# Design review: a minibinder for a Sphingomonas GAF domain-containing protein

The starting design was a 73-residue helical minibinder, set mainly against a stretch of loops and short helices on a GAF domain-containing protein from Sphingomonas.

Target: MPHHDIPGRHERLAQAIGLLDSASGRDDATAILRDHARAIADADGITVVLREGMEVFYAAEDAISPLWTGQRFPVERCISGLAIMAGEPILIPDIRNDPRVPLNAYLATFVASMAAFPIGRTAALGAYWRQSGAVDLEAVGLMTRLAAAAARIFDPSAPPARKAG

Starting binder: GVRELLRKMRRIASMGEGEYSREELERTMEEYEEAVKVVESIDDIPPEERELYKELKDLHIEFLERRARMERQ

The binder's second helix and following loop lay along the target's L103, N104, L107 and A108, with binder Y32 hydrogen-bonding to the L107 backbone. Its third helix ran from target R96 past T109 and F110 to R130. Binder D58 and E65 formed salt bridges with R96 and R130, respectively.

All structures and effects here are model predictions, untested by experiment. Each round made its swaps on the parent, the best design up to that point.

## 1. K37S+H60W

Binder K37 only grazed target N104, while H60 rested against target A108 and hydrogen-bonded to its backbone. The K37S+H60W variant's affinity was estimated to be far higher than the starting design's, and it became the parent.

W60 stayed against A108 and bonded to the target's T109 backbone, although binder E33 and L64 eased away from A108 and T109, respectively. S37 remained peripheral. The larger indole plausibly covered this loop better, but neither swap was tried alone.

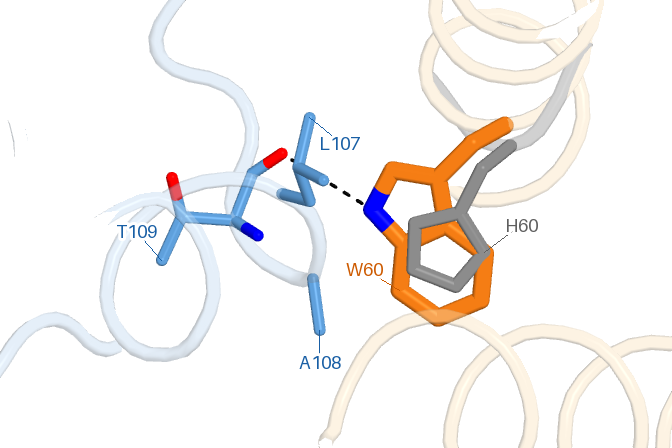
H60W beside target L107, A108 and T109, with the old side chain gray, the new one orange and target residues blue. In every panel, a dashed line is a polar contact in that particular model; the text counts only contacts that most of the models share.

## 2. K54Y

Binder K54 lay against target R96, bonded to it through its own backbone, and hydrogen-bonded to target N97. With K54Y, the binder's predicted grip loosened, and the parent stayed.

Y54 kept all these contacts, so they did not explain the drop. Losing the positive charge may have mattered, since the target's acidic D94 lay nearby.

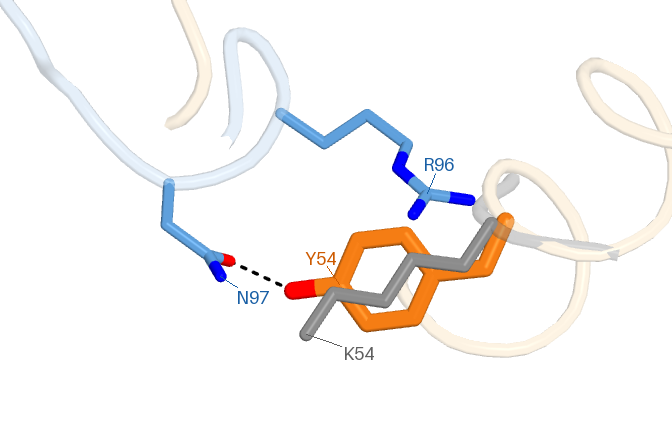
K54Y beside target R96 and N97.

## 3. K54E+K57R

Binder K54 touched target R96 and N97. K57 lay between target R96 and L107, bonding to the backbone of Y106, L107, T109 and V111. The pair was predicted to weaken affinity greatly and was dropped.

R57 added a bond to the target's F110 backbone but stopped nestling against R96 and L107. E54 hardly reached R96. The binder also lost the D58 salt bridge, the I42 contact with target P99 and the W60 bond to T109. Charge reversal, the bulkier arginine or both may have unseated the helix.

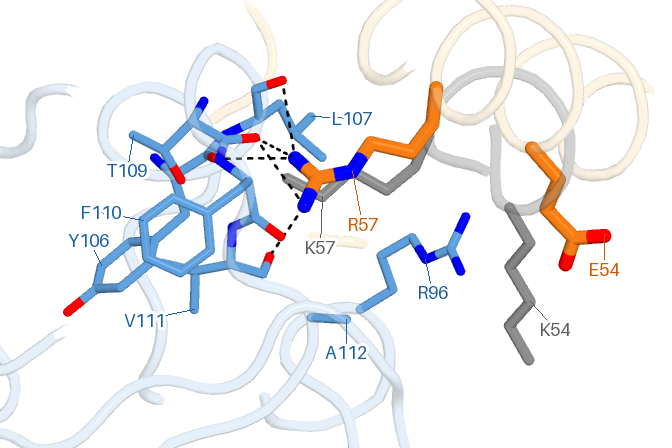
K57R and K54E with target R96 and the segment from Y106 to A112.

## 4. K54Q

This swap replaced the binder lysine beside target R96 and N97 with a neutral, polar side chain. The variant's estimated affinity was lower than the parent's, so K54 stayed.

Q54 held on to R96 but lost the N97 bond. Because tyrosine had kept that bond and also fared worse, the missing charge was the likelier common cause.

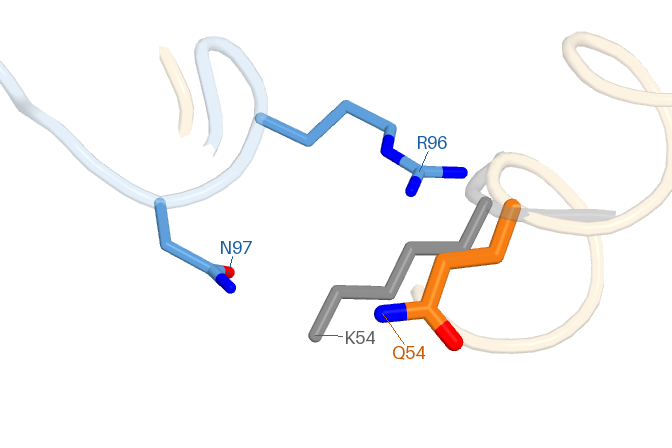
K54Q beside target R96 and N97.

## 5. S41V+W60Y

Binder S41 sat just at the edge of target P99, V101 and L103, while W60 covered A108 and bonded to the T109 backbone. Together, the swaps loosened the modelled grip and were not kept.

Y60 touched both A108 and T109, with its backbone bond going to A108, as histidine's had. V41 only brushed L103. Tyrosine may have fitted less well than tryptophan, or branched valine may have strained the binder's loop.

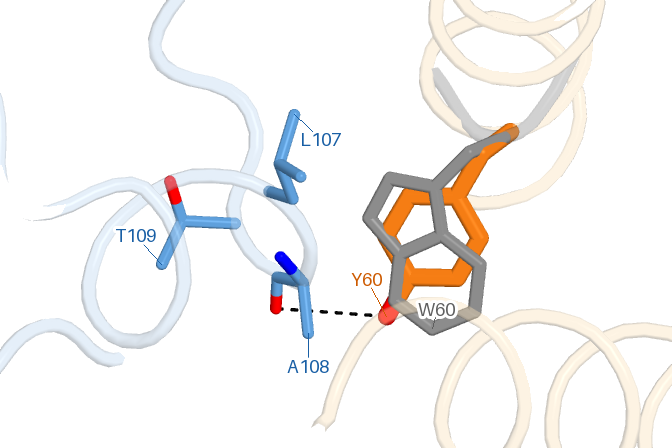
W60Y beside target L107, A108 and T109.

## 6. L64Y

Binder L64 made a hydrophobic contact with target F110. L64Y was predicted to weaken affinity sharply, and leucine was retained.

Y64 left F110 for target S65. Binder W60 now leaned on T109 without bonding to it, K54 lost its bond to N97, and K57 lost its bond to Y106. The long, rigid ring probably could not occupy leucine's place, disturbing contacts along the helix.

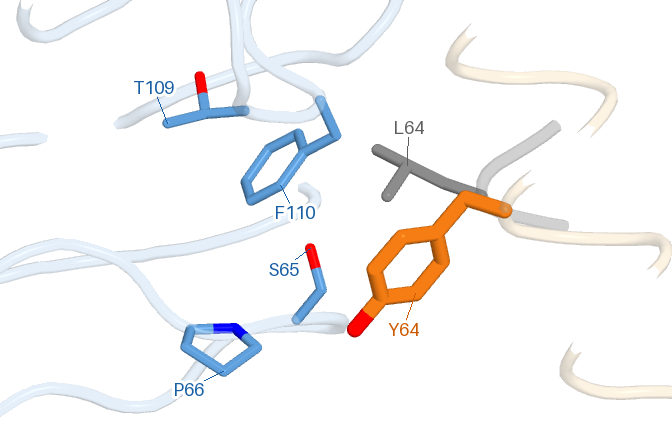
L64Y among target S65, P66, T109 and F110.

## 7. I42V+D43E

In the binder's loop, I42 rested on target P99, which D43 scarcely reached. The I42V+D43E variant's affinity was estimated to be higher than the parent's, and it became the new parent.

V42 touched target R96 as well as P99, E43 settled against P99, and binder S41 gained a bond to the P99 backbone. A smaller residue at 42 and a longer one at 43 apparently let the loop sit closer, though their separate contributions remained unknown.

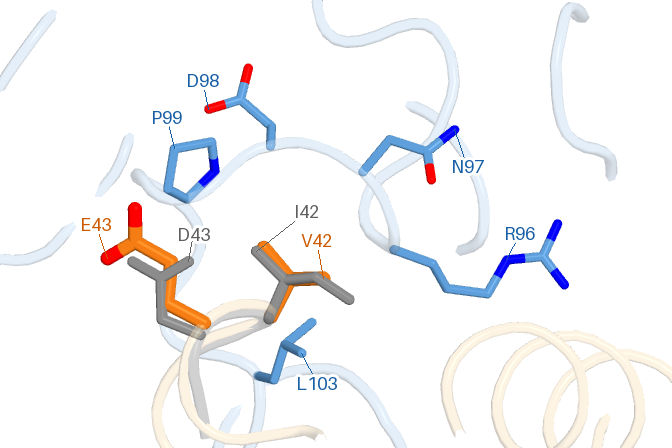
I42V and D43E with target R96, N97, D98, P99 and L103.

## 8. V42L+E43W

Binder V42 and E43 both touched target P99, and V42 also met R96. With both enlarged, the computed grip became much looser, and the parent stood.

Both positions left P99, and binder S41 lost its bond there. The L42 backbone instead bonded to target N104, while W43 lay against target R77 and bonded to it through its backbone. Such different partners suggested that the added bulk had displaced the binder.

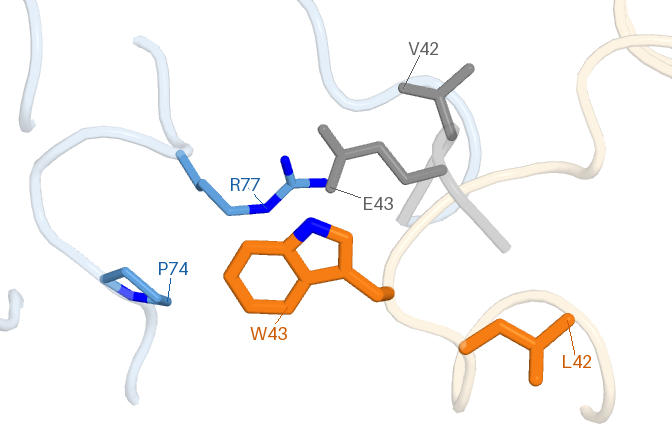
V42L and E43W with target P74 and R77, the old binder overlaid on the new pose.

## 9. K57H

Binder K57 sat against target R96 and L107, bonding to the backbone of Y106, L107, T109 and V111. K57H improved predicted affinity and was carried forward.

H57 kept the R96 and L107 contacts and hydrogen-bonded to R96, but of the backbone bonds retained only the one to T109. Binder L64 regained contact with T109. A compact, largely neutral ring may have been easier to bury beside R96 than a cation. As with arginine here, more backbone bonds had not meant a better design.

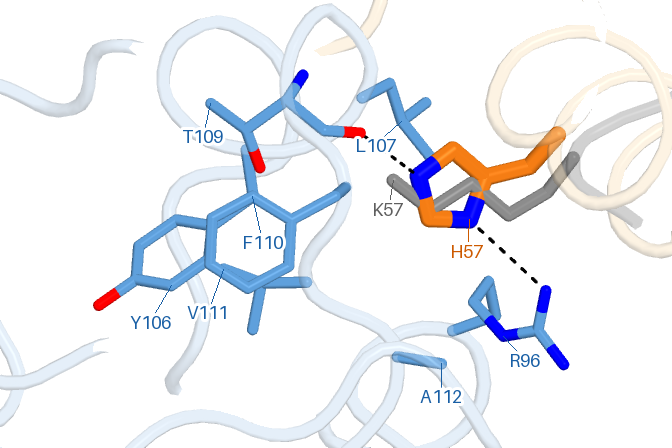
K57H with target R96 and the segment from Y106 to A112.

## 10. V36A+E40K

Binder V36 touched target L107, and E40 made a backbone-to-backbone bond with target L103. The variant's estimated affinity was close to the parent's, and the parent was kept.

A36 still reached L107, and K40 preserved the L103 bond. That bond needed no particular side chain, which probably explained why a charge reversal was tolerated.

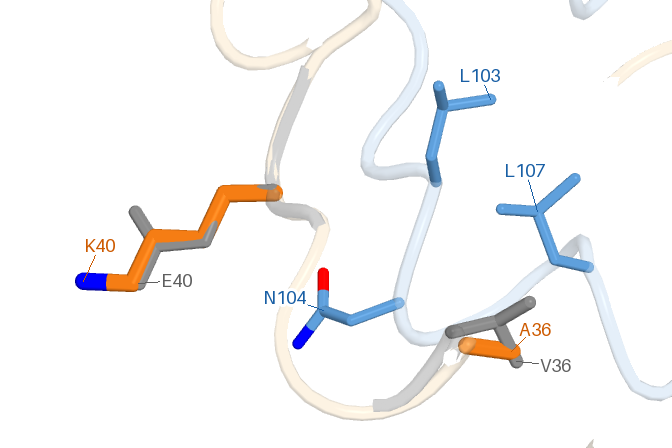
E40K and V36A with target L103, N104 and L107.

## 11. S37V+K54R

Binder S37 skimmed target N104, and K54 engaged R96 and N97. These swaps left the predicted grip about as it was and were not adopted.

V37 stayed marginal. R54 lay against R96 despite their like charges and lacked the N97 bond, while binder I61 lost contact with target R130. The result supported the inference that positive charge at 54, perhaps attracted by target D94, mattered more than the N97 bond.

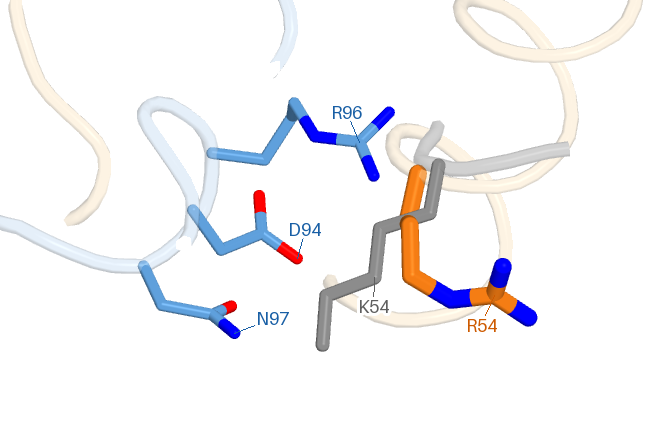
K54R with target D94, R96 and N97.

## 12. V39I

Binder V39 touched target L103 and L107, and its backbone bonded to that of N104. V39I left predicted affinity essentially unchanged, so valine stayed.

I39 kept the L103 contact and the N104 bond but no longer leaned on L107. Either branched hydrophobic residue seemed adequate here.

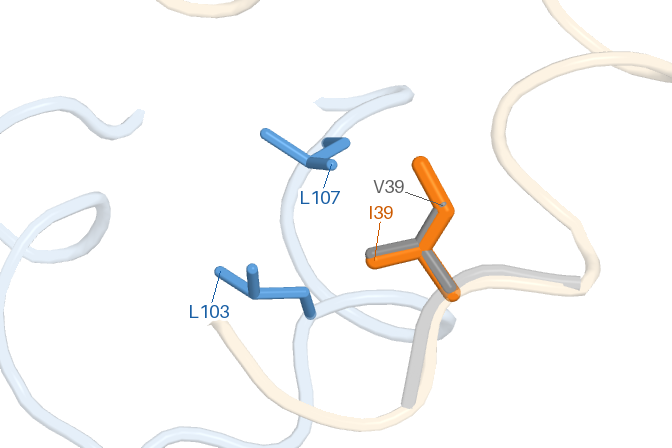
V39I beside target L103 and L107.

## 13. S37T

Binder S37 had only a glancing contact with target N104. The S37T variant's affinity was estimated to be near the parent's, and serine remained.

T37 was just as remote from N104. Like valine before it, threonine suggested that this position contributed little directly.

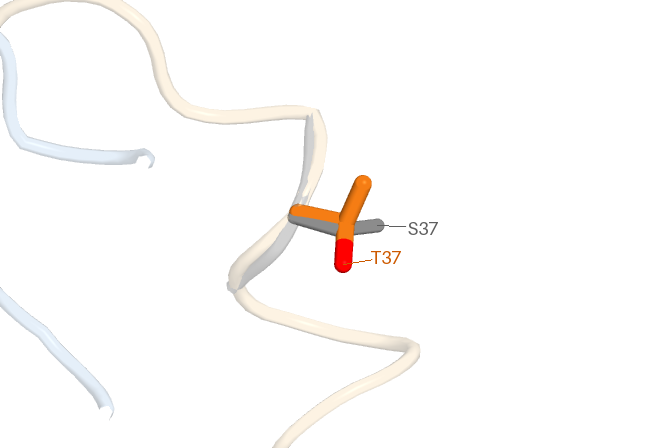
S37T, with no target residue near enough to be drawn.

## 14. L64R

Binder L64 lay against target T109 and F110. Arginine in its place loosened the predicted grip and was discarded.

R64 hydrogen-bonded to target S65 and abandoned both of leucine's partners. Binder W60 leaned on T109 but lost its bonds to the A108 and T109 backbone, and I61 lost R130. As with tyrosine, reaching S65 apparently did not repay leaving F110.

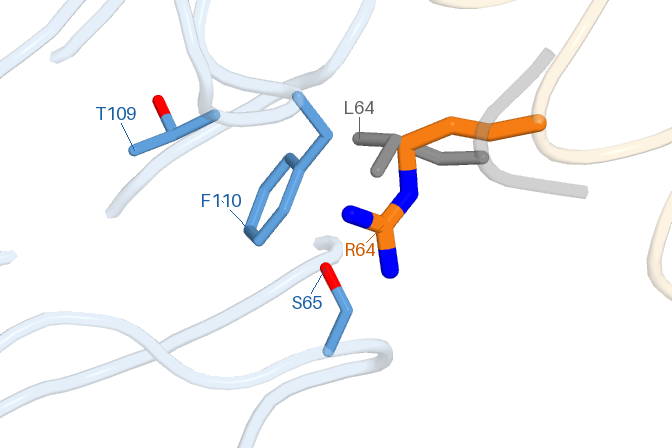
L64R among target S65, T109 and F110.

## 15. K54Q+L64V

Binder K54 contacted target R96 and N97, and L64 contacted T109 and F110. The combination weakened modelled affinity, so the parent stayed.

Q54 kept lysine's contacts this time, including the N97 bond. V64 made no stable contact with the target, presumably because it was too short. Since K54Q alone had already been unfavorable in round 4, valine's share of the loss was uncertain.

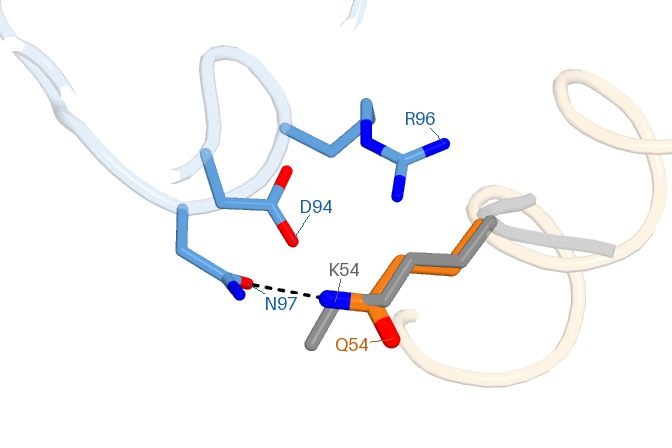
K54Q with target D94, R96 and N97.

## 16. V36E+D58S

Binder V36 rested on target L107, and D58 formed the salt bridge with target R96. The variant's estimated affinity fell below the parent's, and neither swap was kept.

E36 still touched L107, but S58 was almost clear of R96, and binder W60 lost its bond to T109. The broken salt bridge was a likely cause, though placing a carboxylate beside leucine may also have hurt.

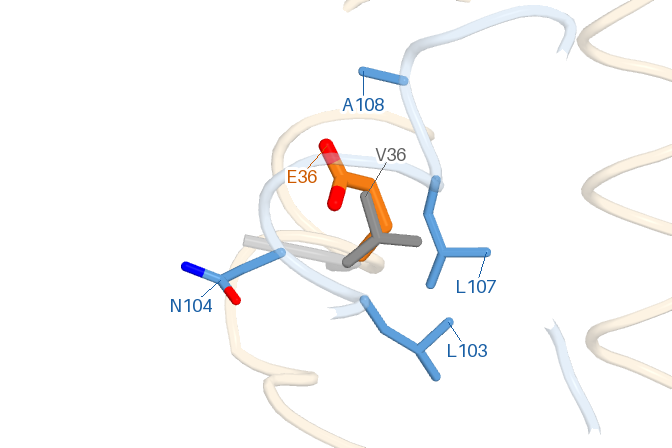
V36E with target L103, N104, L107 and A108.

## 17. E33K

Binder E33 lay at the fringe of target A108. With E33K, the predicted grip stayed about the same, and the parent was retained.

K33 made closer contact with A108, to no evident benefit. Alanine offered no charged partner, which may explain why either charge served.

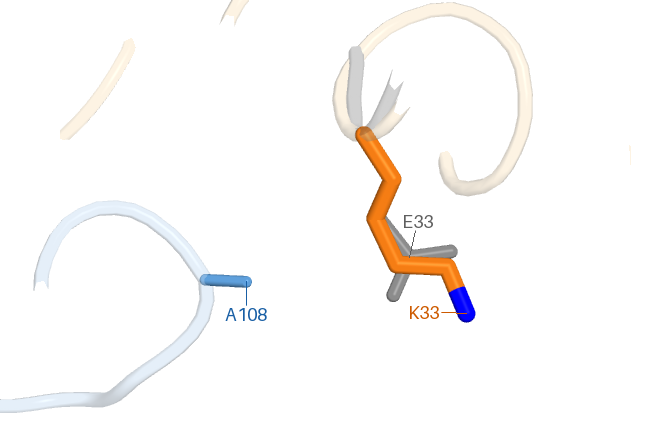
E33K beside target A108.

## The best design and what the target wants

The best design came from round 9 and carried K37S, I42V, D43E, K57H and H60W. It was predicted to bind far better than the start, with a confidently modelled interface.

Final binder: GVRELLRKMRRIASMGEGEYSREELERTMEEYEEAVSVVESVEDIPPEERELYKELHDLWIEFLERRARMERQ

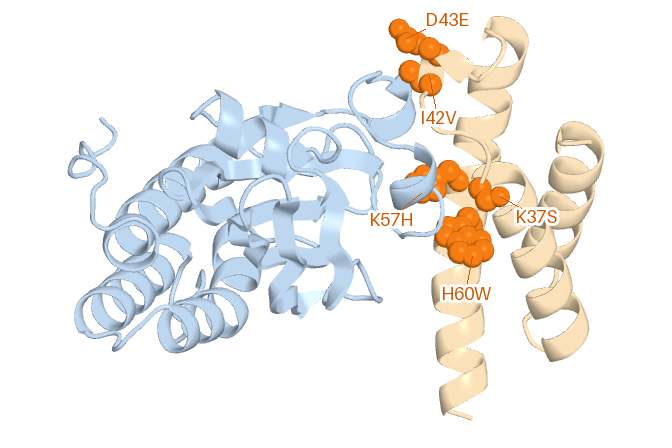
The whole final complex, with the target pale blue, the binder pale orange and side chains that differ from the start as orange spheres.

The predictions favored a close fit around target R96, P99 and the L107 to F110 stretch. On the binder's third helix, that meant a positive residue at 54, histidine at 57 and an aspartate at 58 to pair with R96. Further along, they favored tryptophan at 60 over the target's A108 and T109 backbone, and leucine at 64 against F110. Evidence for D58 and W60 came only from paired swaps.

In the binder's loop, the favored set was S41, a compact V42 and E43, gathered around target P99. Binder V39 and E40 supplied backbone bonds, with some side-chain freedom. A small hydrophobic residue at 36 suited target L107. Binder Y32 and I61 also carried contacts but were never varied, while 33 and 37 appeared tolerant.

The predictions argued against removing the positive charge at binder position 54, putting long side chains at 64, or enlarging 42 and 43 together. New hydrogen bonds were a poor trade when they came with the loss of close packing against target R96, P99 or F110.